The target was an acyl-CoA thioesterase from Nitrososphaerota.

Target sequence: MDGILMKGKTVKESAITSSHLMLIKHSGNFIFDAGKTIPMVHGGILMKLMDEIAGMVATKHSGTQVATACIDMQFVSPAFAGNRIILKSSVNYTTKTSMEIGIRIEAEDMKNGTVKHTNSCYLVAVAINDAGKPIIPAIIPETEDEKRRFNDARIRNEERLRKRIKN

Starting minibinder sequence: SPPILAAADGRVLLIDPDGEHFPLDNPAEARAFLDDDDNFGSDDDRRTQRIWLRLLRRVERDPSWLE

Co-folded model of the target and the binder:
Amino acid sequence: MDGILMKGKTVKESAITSSHLMLIKHSGNFIFDAGKTIPMVHGGILMKLMDEIAGMVATKHSGTQVATACIDMQFVSPAFAGNRIILKSSVNYTTKTSMEIGIRIEAEDMKNGTVKHTNSCYLVAVAINDAGKPIIPAIIPETEDEKRRFNDARIRNEERLRKRIKN
Amino acid sequence: SPPILAAADGRVLLIDPDGEHFPLDNPAEARAFLDDDDNFGSDDDRRTQRIWLRLLRRVERDPSWLE
Repeated sequence: MDGILMKGKTVKESAITSSHLMLIKHSGNFIFDAGKTIPMVHGGILMKLMDEIAGMVATKHSGTQVATACIDMQFVSPAFAGNRIILKSSVNYTTKTSMEIGIRIEAEDMKNGTVKHTNSCYLVAVAINDAGKPIIPAIIPETEDEKRRFNDARIRNEERLRKRIKN
Repeated sequence: SPPILAAADGRVLLIDPDGEHFPLDNPAEARAFLDDDDNFGSDDDRRTQRIWLRLLRRVERDPSWLE
């Protein structure tokens, strides 16, 4: 008698894609190439965009306000002014009251159409409302890639919990 | 934690009291998993099994849960 029957949501339902043109004002670092300074997109700009899309995904999935519990952002390659930044995000995994949001960031060179993977990001969001932490819809993976991301996120969640517990 | 059965898009997800996730492709697969007593060894596992079977019966009687 103590079980819960709920409507879940699919990973596809949670997915959001956005893109943003990077201008020189978004640059914070430069590299030299053949005697020229090439403006790199500031990591703080990428982090802000990541946080914004992850918040949209988390709110859309949970139907409630969310708070960010932790962020893991992995650098893969730089992005530059003039690139179009593409963010692809969806829910990887849920507990009863929290979710891990996956975000892939790519940079498109607008002159030749080359696309590079710039960042992989994981954000843990906790659902909140006036009464505390509401139970959120379970995420249901469908494709093999979604199932793999789900299992990888479950393992990361276990590791996060282990690191918080002192012996 | 109470056992959970979640349903959407024709699929079933079982979540045990420890938070372990068991995704099933459809209610028939969930039925087969739950009817196999070999999957449920301890008394706590058998209690969870009974709860999930009751929840699955609700989904079988009302397929709108799978939409």

Every structure and binding outcome described here was predicted by computation rather than measured.

## Mutant 1: L66F

Binder residue L66, in the C-terminal loop, had no stable contact with the target. Computationally, the binder carrying L66F bound unfavorably compared with the running best, at this point the starting design. The phenylalanine only grazed target K7, so the larger ring apparently found no surface to bury itself against. The mutation was dropped.

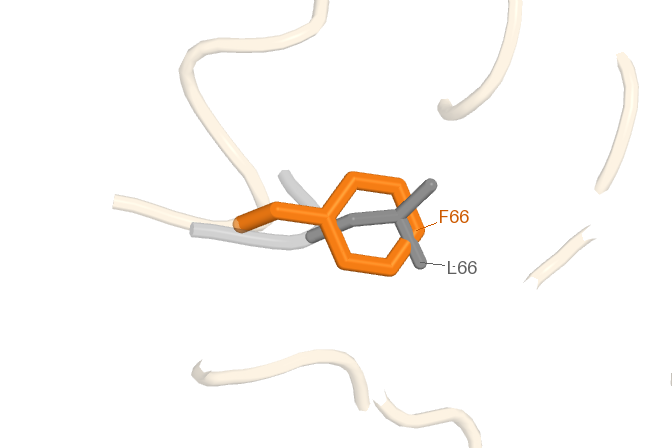
The L66F site, with the old side chain in gray and the new one in orange; target residues, blue in these close-ups, are too distant to appear here. These views use one predicted model apiece and draw its polar contacts as dashes; the description keeps to bonds found in a majority of the models.

## Mutant 2: I4M/E67Q

Binder I4, in the first strand, rested against target I4, M6 and K96, while the terminal E67 hydrogen-bonded through its backbone to target K7. The pair was predicted to hurt binding severely and was discarded.

The methionine touched target M6, K96 and I135 but no longer I4, and Q67 barely reached K7. A few contacts appeared elsewhere, but binder R11 lost its salt bridge to target E142 and binder A6 lost its packing on target M6. These losses may have mattered, although neither mutation could be blamed individually.

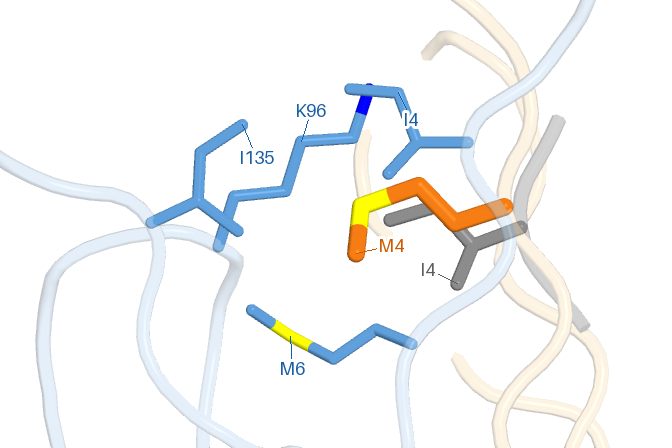
I4M with target I4, M6, K96 and I135.

## Mutant 3: R58L

R58, in the binder's second helix, lay against target L5. With R58L in place, the binder was predicted to bind about as before. Leucine kept the same contact, which suggested that the nonpolar part of the arginine, rather than its charge, served this patch. The running best was unchanged.

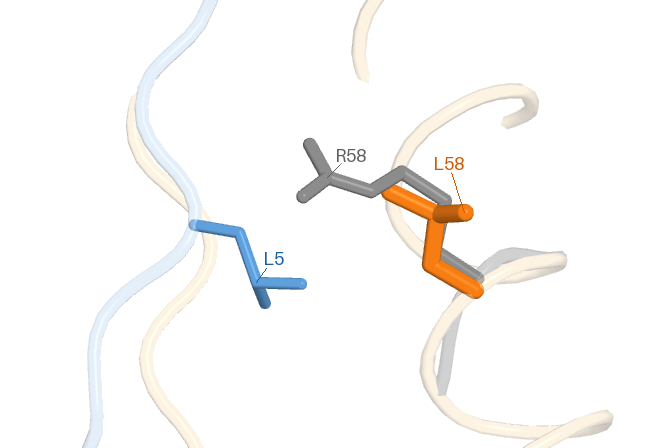
R58L beside target L5.

## Mutant 4: L13F

L13, in the binder's second strand, made a hydrophobic contact with target I140. The binder carrying L13F was computed to bind far less favorably than the running best, and it could not be placed reliably on the target. Phenylalanine is also nonpolar, but its rigid ring may have been too bulky for the space beside I140. Leucine was retained.

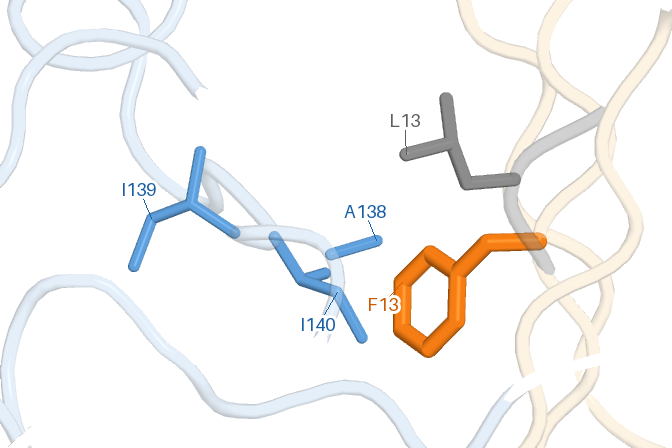
L13F with target A138, I139 and I140.

## Mutant 5: L55V

Binder L55 extended from the second helix to target G3 and I4. L55V did great harm to predicted binding, leaving no trustworthy model of the complex, and was rejected. Valine is shorter than leucine and less suited to a helix, so it may have fallen short of the target or unsettled the helix that carried it.

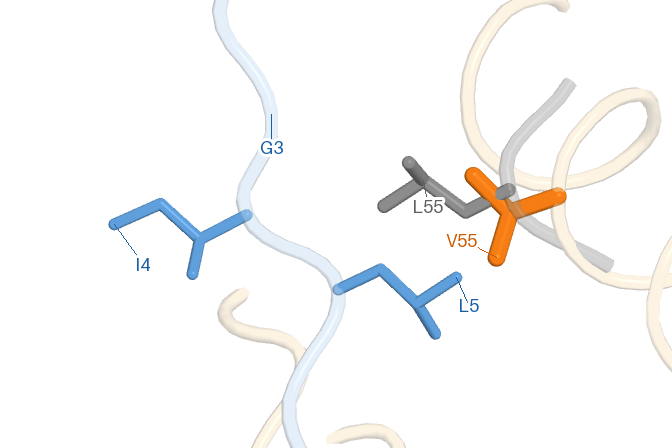
L55V, overlaid on the running best's pose, near target G3, I4 and L5.

## Mutant 6: I15F/H21N

I15, in the binder's second strand, only brushed target A138. H21, in the third strand, packed against target Y93 and F150 and hydrogen-bonded to the backbone of T94. With I15F/H21N, the binder was expected to hold the target much more loosely, and its position became uncertain.

Asparagine can form hydrogen bonds but lacks a ring to lay against aromatic neighbors. Crowding by the new phenylalanine was another possible cause, and neither mutation was kept.

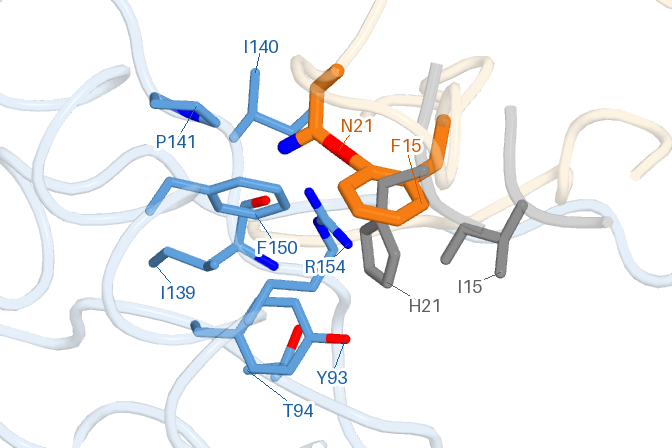
I15F/H21N, overlaid on the running best's pose, with target Y93, T94, I139, I140, P141, F150 and R154.

## Mutant 7: L5F

Binder L5 paired its backbone with target I4 and M6, as neighboring strands do in a β-sheet, and its side chain met target L5. Computationally, L5F compared very poorly with the running best and was dropped. No dependable binding arrangement emerged. Strand pairing requires two backbones to approach closely, and the larger ring may have obstructed that approach.

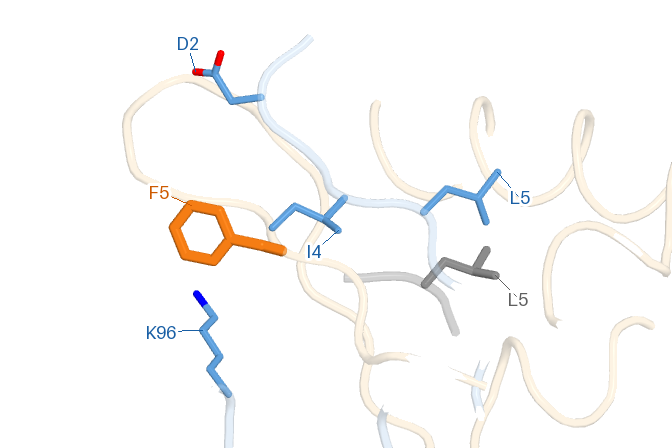
L5F, overlaid on the running best's pose, with target D2, I4, L5 and K96.

## Mutant 8: D25G

D25, in a binder loop, formed a salt bridge with target K147. D25G made little difference to predicted binding, even though glycine had no lasting contact with the target. The salt bridge therefore seemed to contribute little, as is common when charged groups can interact with water instead. With no clear gain, the running best kept D25.

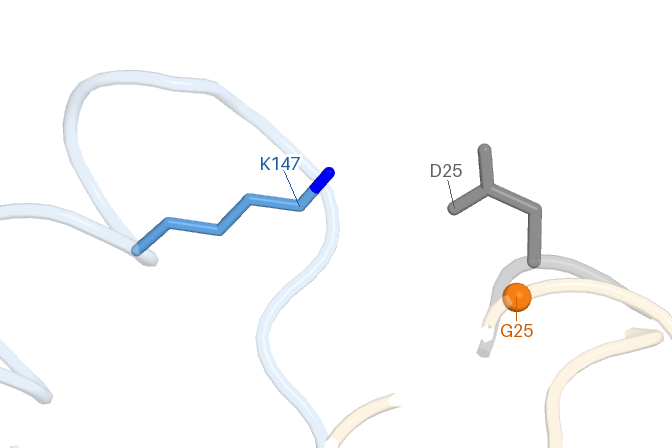
D25G near target K147.

## Mutant 9: R54I

R54, in the binder's second helix, made only glancing contact with target M1. Once R54I was introduced, predicted binding became much weaker, and the complex could not be modelled with confidence. So slight an original contact did not explain the loss, although a β-branched, nonpolar residue may have suited this helical position poorly. Arginine stayed.

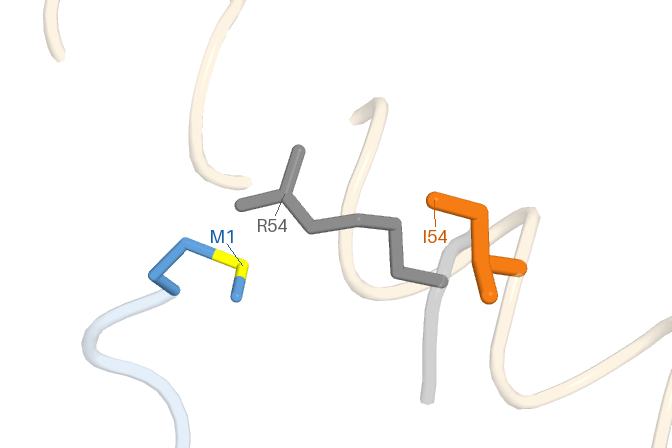
R54I, overlaid on the running best's pose, near target M1.

## Mutant 10: I4V/E20F

Binder I4 contacted target I4, M6 and K96, whereas E20, in the third strand, scarcely touched target R154. The binder carrying I4V/E20F was computed to bind less favorably than the running best and was set aside.

Valine kept the contacts with target I4 and M6 but lost K96, and F20 merely skimmed target R154 and E158. Binder R54 gained a salt bridge to target D2. Either the shorter side chain at position 4 or a largely unburied ring at position 20 could have been responsible.

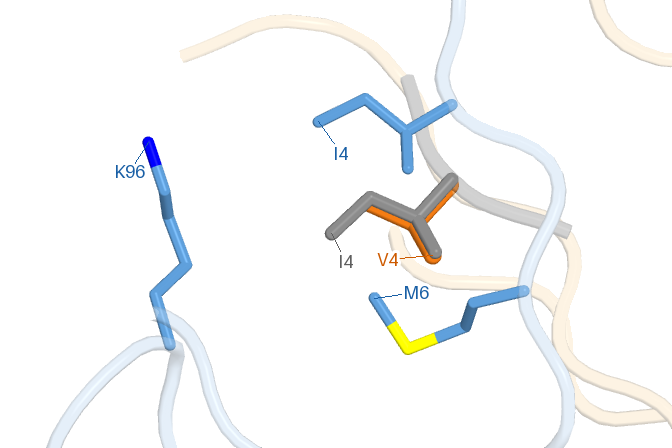
I4V with target I4, M6 and K96.

## Mutant 11: S1R/L66Q

At the binder's two ends, S1 lightly touched target K96 and L66 had no regular partner. S1R/L66Q was predicted to hurt binding greatly and was not carried forward. The arginine brought a positive charge close to target K96, while Q66 only grazed target K7. Repulsion was a plausible cause, but removing L66 had already proved unfavorable in mutant 1 and may have contributed.

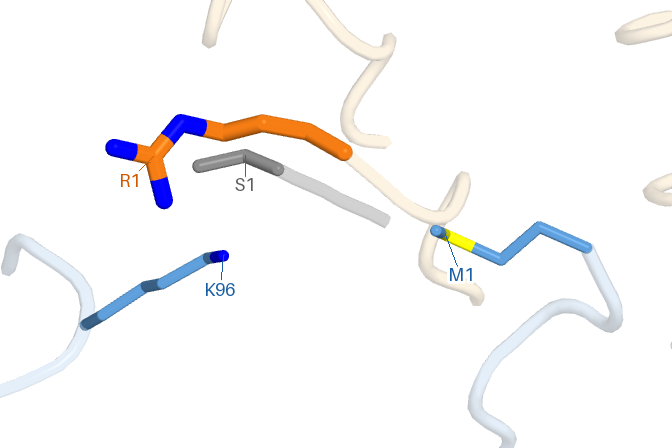
S1R with target M1 and K96.

## Mutant 12: P3E/R58Y

P3, just before the binder's first strand, made a backbone hydrogen bond with target I4, and binder R58 rested on target L5. With P3E/R58Y, the binder was expected to bind far more loosely, and no reliable pose was found. Losing proline may have relaxed a backbone held ready for pairing, or tyrosine may have crowded a site that accepted leucine. Both mutations were discarded.

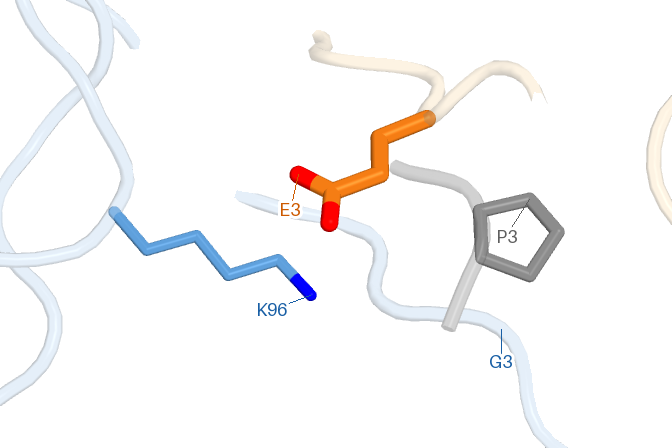
P3E, overlaid on the running best's pose, near target G3 and K96.

## Mutant 13: L13I/W65F

Binder L13 touched target I140, and W65, in the C-terminal loop, spread across target L5, M6 and K7. Computationally, L13I/W65F bound much less favorably than the running best, with no convincing placement on the target, and was rejected. Both substitutions look conservative, but isoleucine branches nearer the backbone than leucine, and phenylalanine covers less area than tryptophan. Either change in shape could have spoiled the fit.

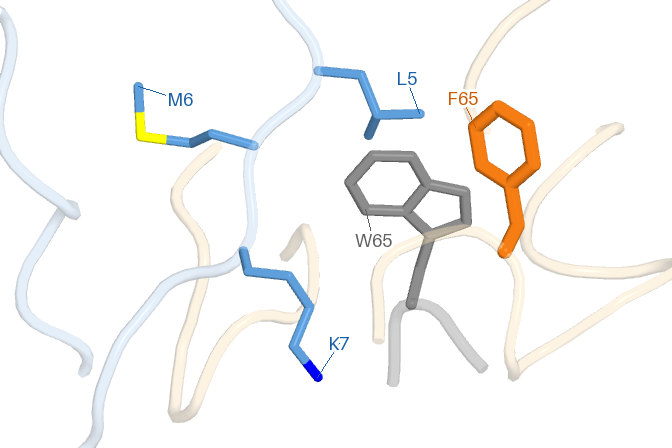
W65F, overlaid on the running best's pose, with target L5, M6 and K7.

## Mutant 14: A7V/D9N

A7, in the binder's first strand, formed backbone hydrogen bonds with target M6 and G8. D9, in the following loop, touched target T10 and sat near the like charge of E142. A7V/D9N helped predicted binding, and this mutant became the running best.

V7 preserved the backbone bonds, N9 hydrogen-bonded to target E142, and binder A8 gained contacts with target K9 and I140. The neutral amide probably replaced a repulsion with an attraction, while valine's preference for β-strands may have steadied the pairing. Their separate contributions remained unknown.

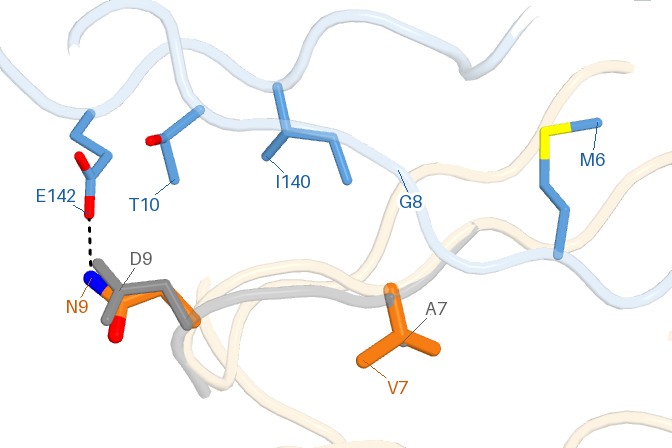
A7V/D9N with target M6, G8, T10, I140 and E142.

## Mutant 15: L5N/R58L

Binder L5 and R58 both packed against target L5, and the former also took part in the strand pairing. Adding L5N/R58L to the new running best made predicted binding far weaker and left the pose unresolved, so the pair was dropped.

Because R58L alone had been tolerated in the starting design, L5N was the likelier cause. Asparagine would put a polar amide against a hydrophobic partner. Taken with L5F, this suggested that the position needed both nonpolar character and a suitable size.

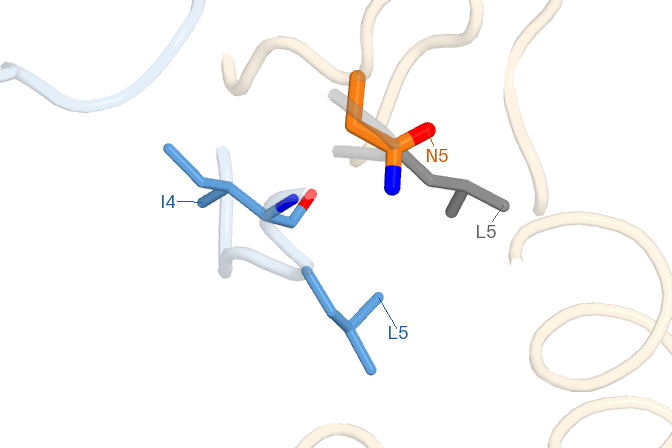
L5N, overlaid on the running best's pose, with target I4 and L5.

## Mutant 16: I4M

Binder I4 still contacted target I4, M6 and K96. Computationally, the binder carrying I4M bound favorably compared with the running best and replaced it.

Methionine packed only against target I4, but binder H21 gained a hydrogen bond to target Y93 and binder L55 now reached target L5. The flexible side chain may have allowed the surrounding interface to settle. Since the same mutation was part of the unfavorable mutant 2, either E67Q had caused that loss or methionine's benefit depended on A7V/D9N.

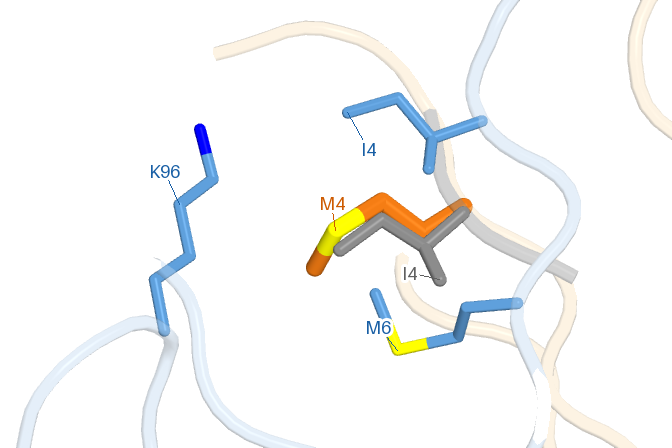
I4M with target I4, M6 and K96.

## Mutant 17: G41E/W65F

G41, in a binder loop, had no consistent target contact. Binder W65 covered target L5, M6 and K7 and hydrogen-bonded through its backbone to K7. G41E/W65F hurt predicted binding severely and was not adopted.

Neither new residue held a stable contact, the binder shifted on the target, and its L55 lost touch with target L5. Both mutants containing W65F had fared very badly, which pointed to a need for the broad indole ring. However, W65F was never tested alone, and replacing a flexible glycine could also have strained its loop.

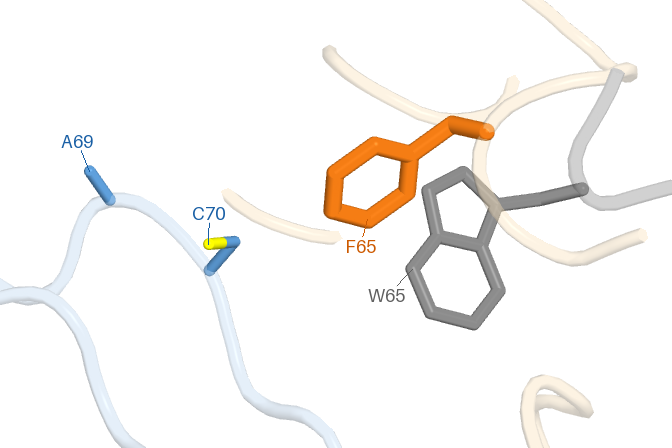
W65F, with the previous binder overlaid on the new pose, near target A69 and C70.

## What the predictions favored

The best design overall was mutant 16, which carried I4M/A7V/D9N. It was predicted to bind far better than the starting design, with a confidently modelled interface.

Final sequence: SPPMLAVANGRVLLIDPDGEHFPLDNPAEARAFLDDDDNFGSDDDRRTQRIWLRLLRRVERDPSWLE

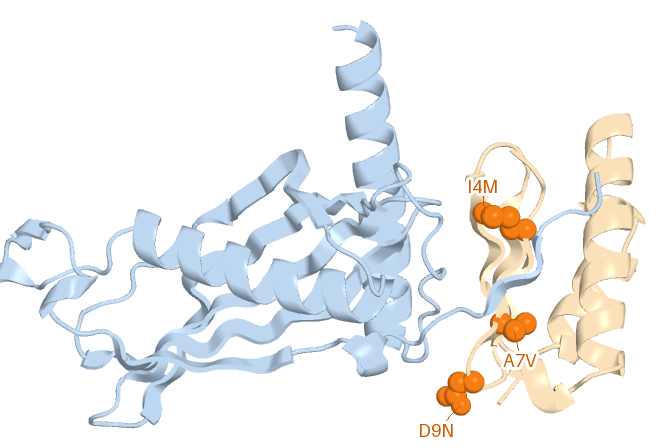
The final complex, with the target in pale blue, the binder in pale orange and the side chains that differ from the start as orange spheres.

The predictions favored a binder that paired its backbone with the target's N-terminal segment, through P3, L5 and V7 on the binder and I4, M6 and G8 on the target. Nonpolar side chains surrounded this pairing: methionine at binder position 4, leucine at 5 and 55, valine at 59 and probably tryptophan at 65. Position 58 accepted either arginine or leucine against target L5.

Beyond the strand, the favored design placed L13 against target I140, the ring of H21 against target Y93 and F150, and a neutral hydrogen-bond donor, N9, beside target E142. Binder R54, which formed a salt bridge with target D2 in the final model, was worth keeping, whereas the bridge from binder D25 to target K147 appeared dispensable.

The predictions argued against aromatic bulk at binder positions 5, 13 and 66, and against valine at 55 or isoleucine at 54. More tentatively, because the evidence came from paired mutations, they disfavored a polar residue at position 5, a negative charge near target E142 and a positive charge near target K96.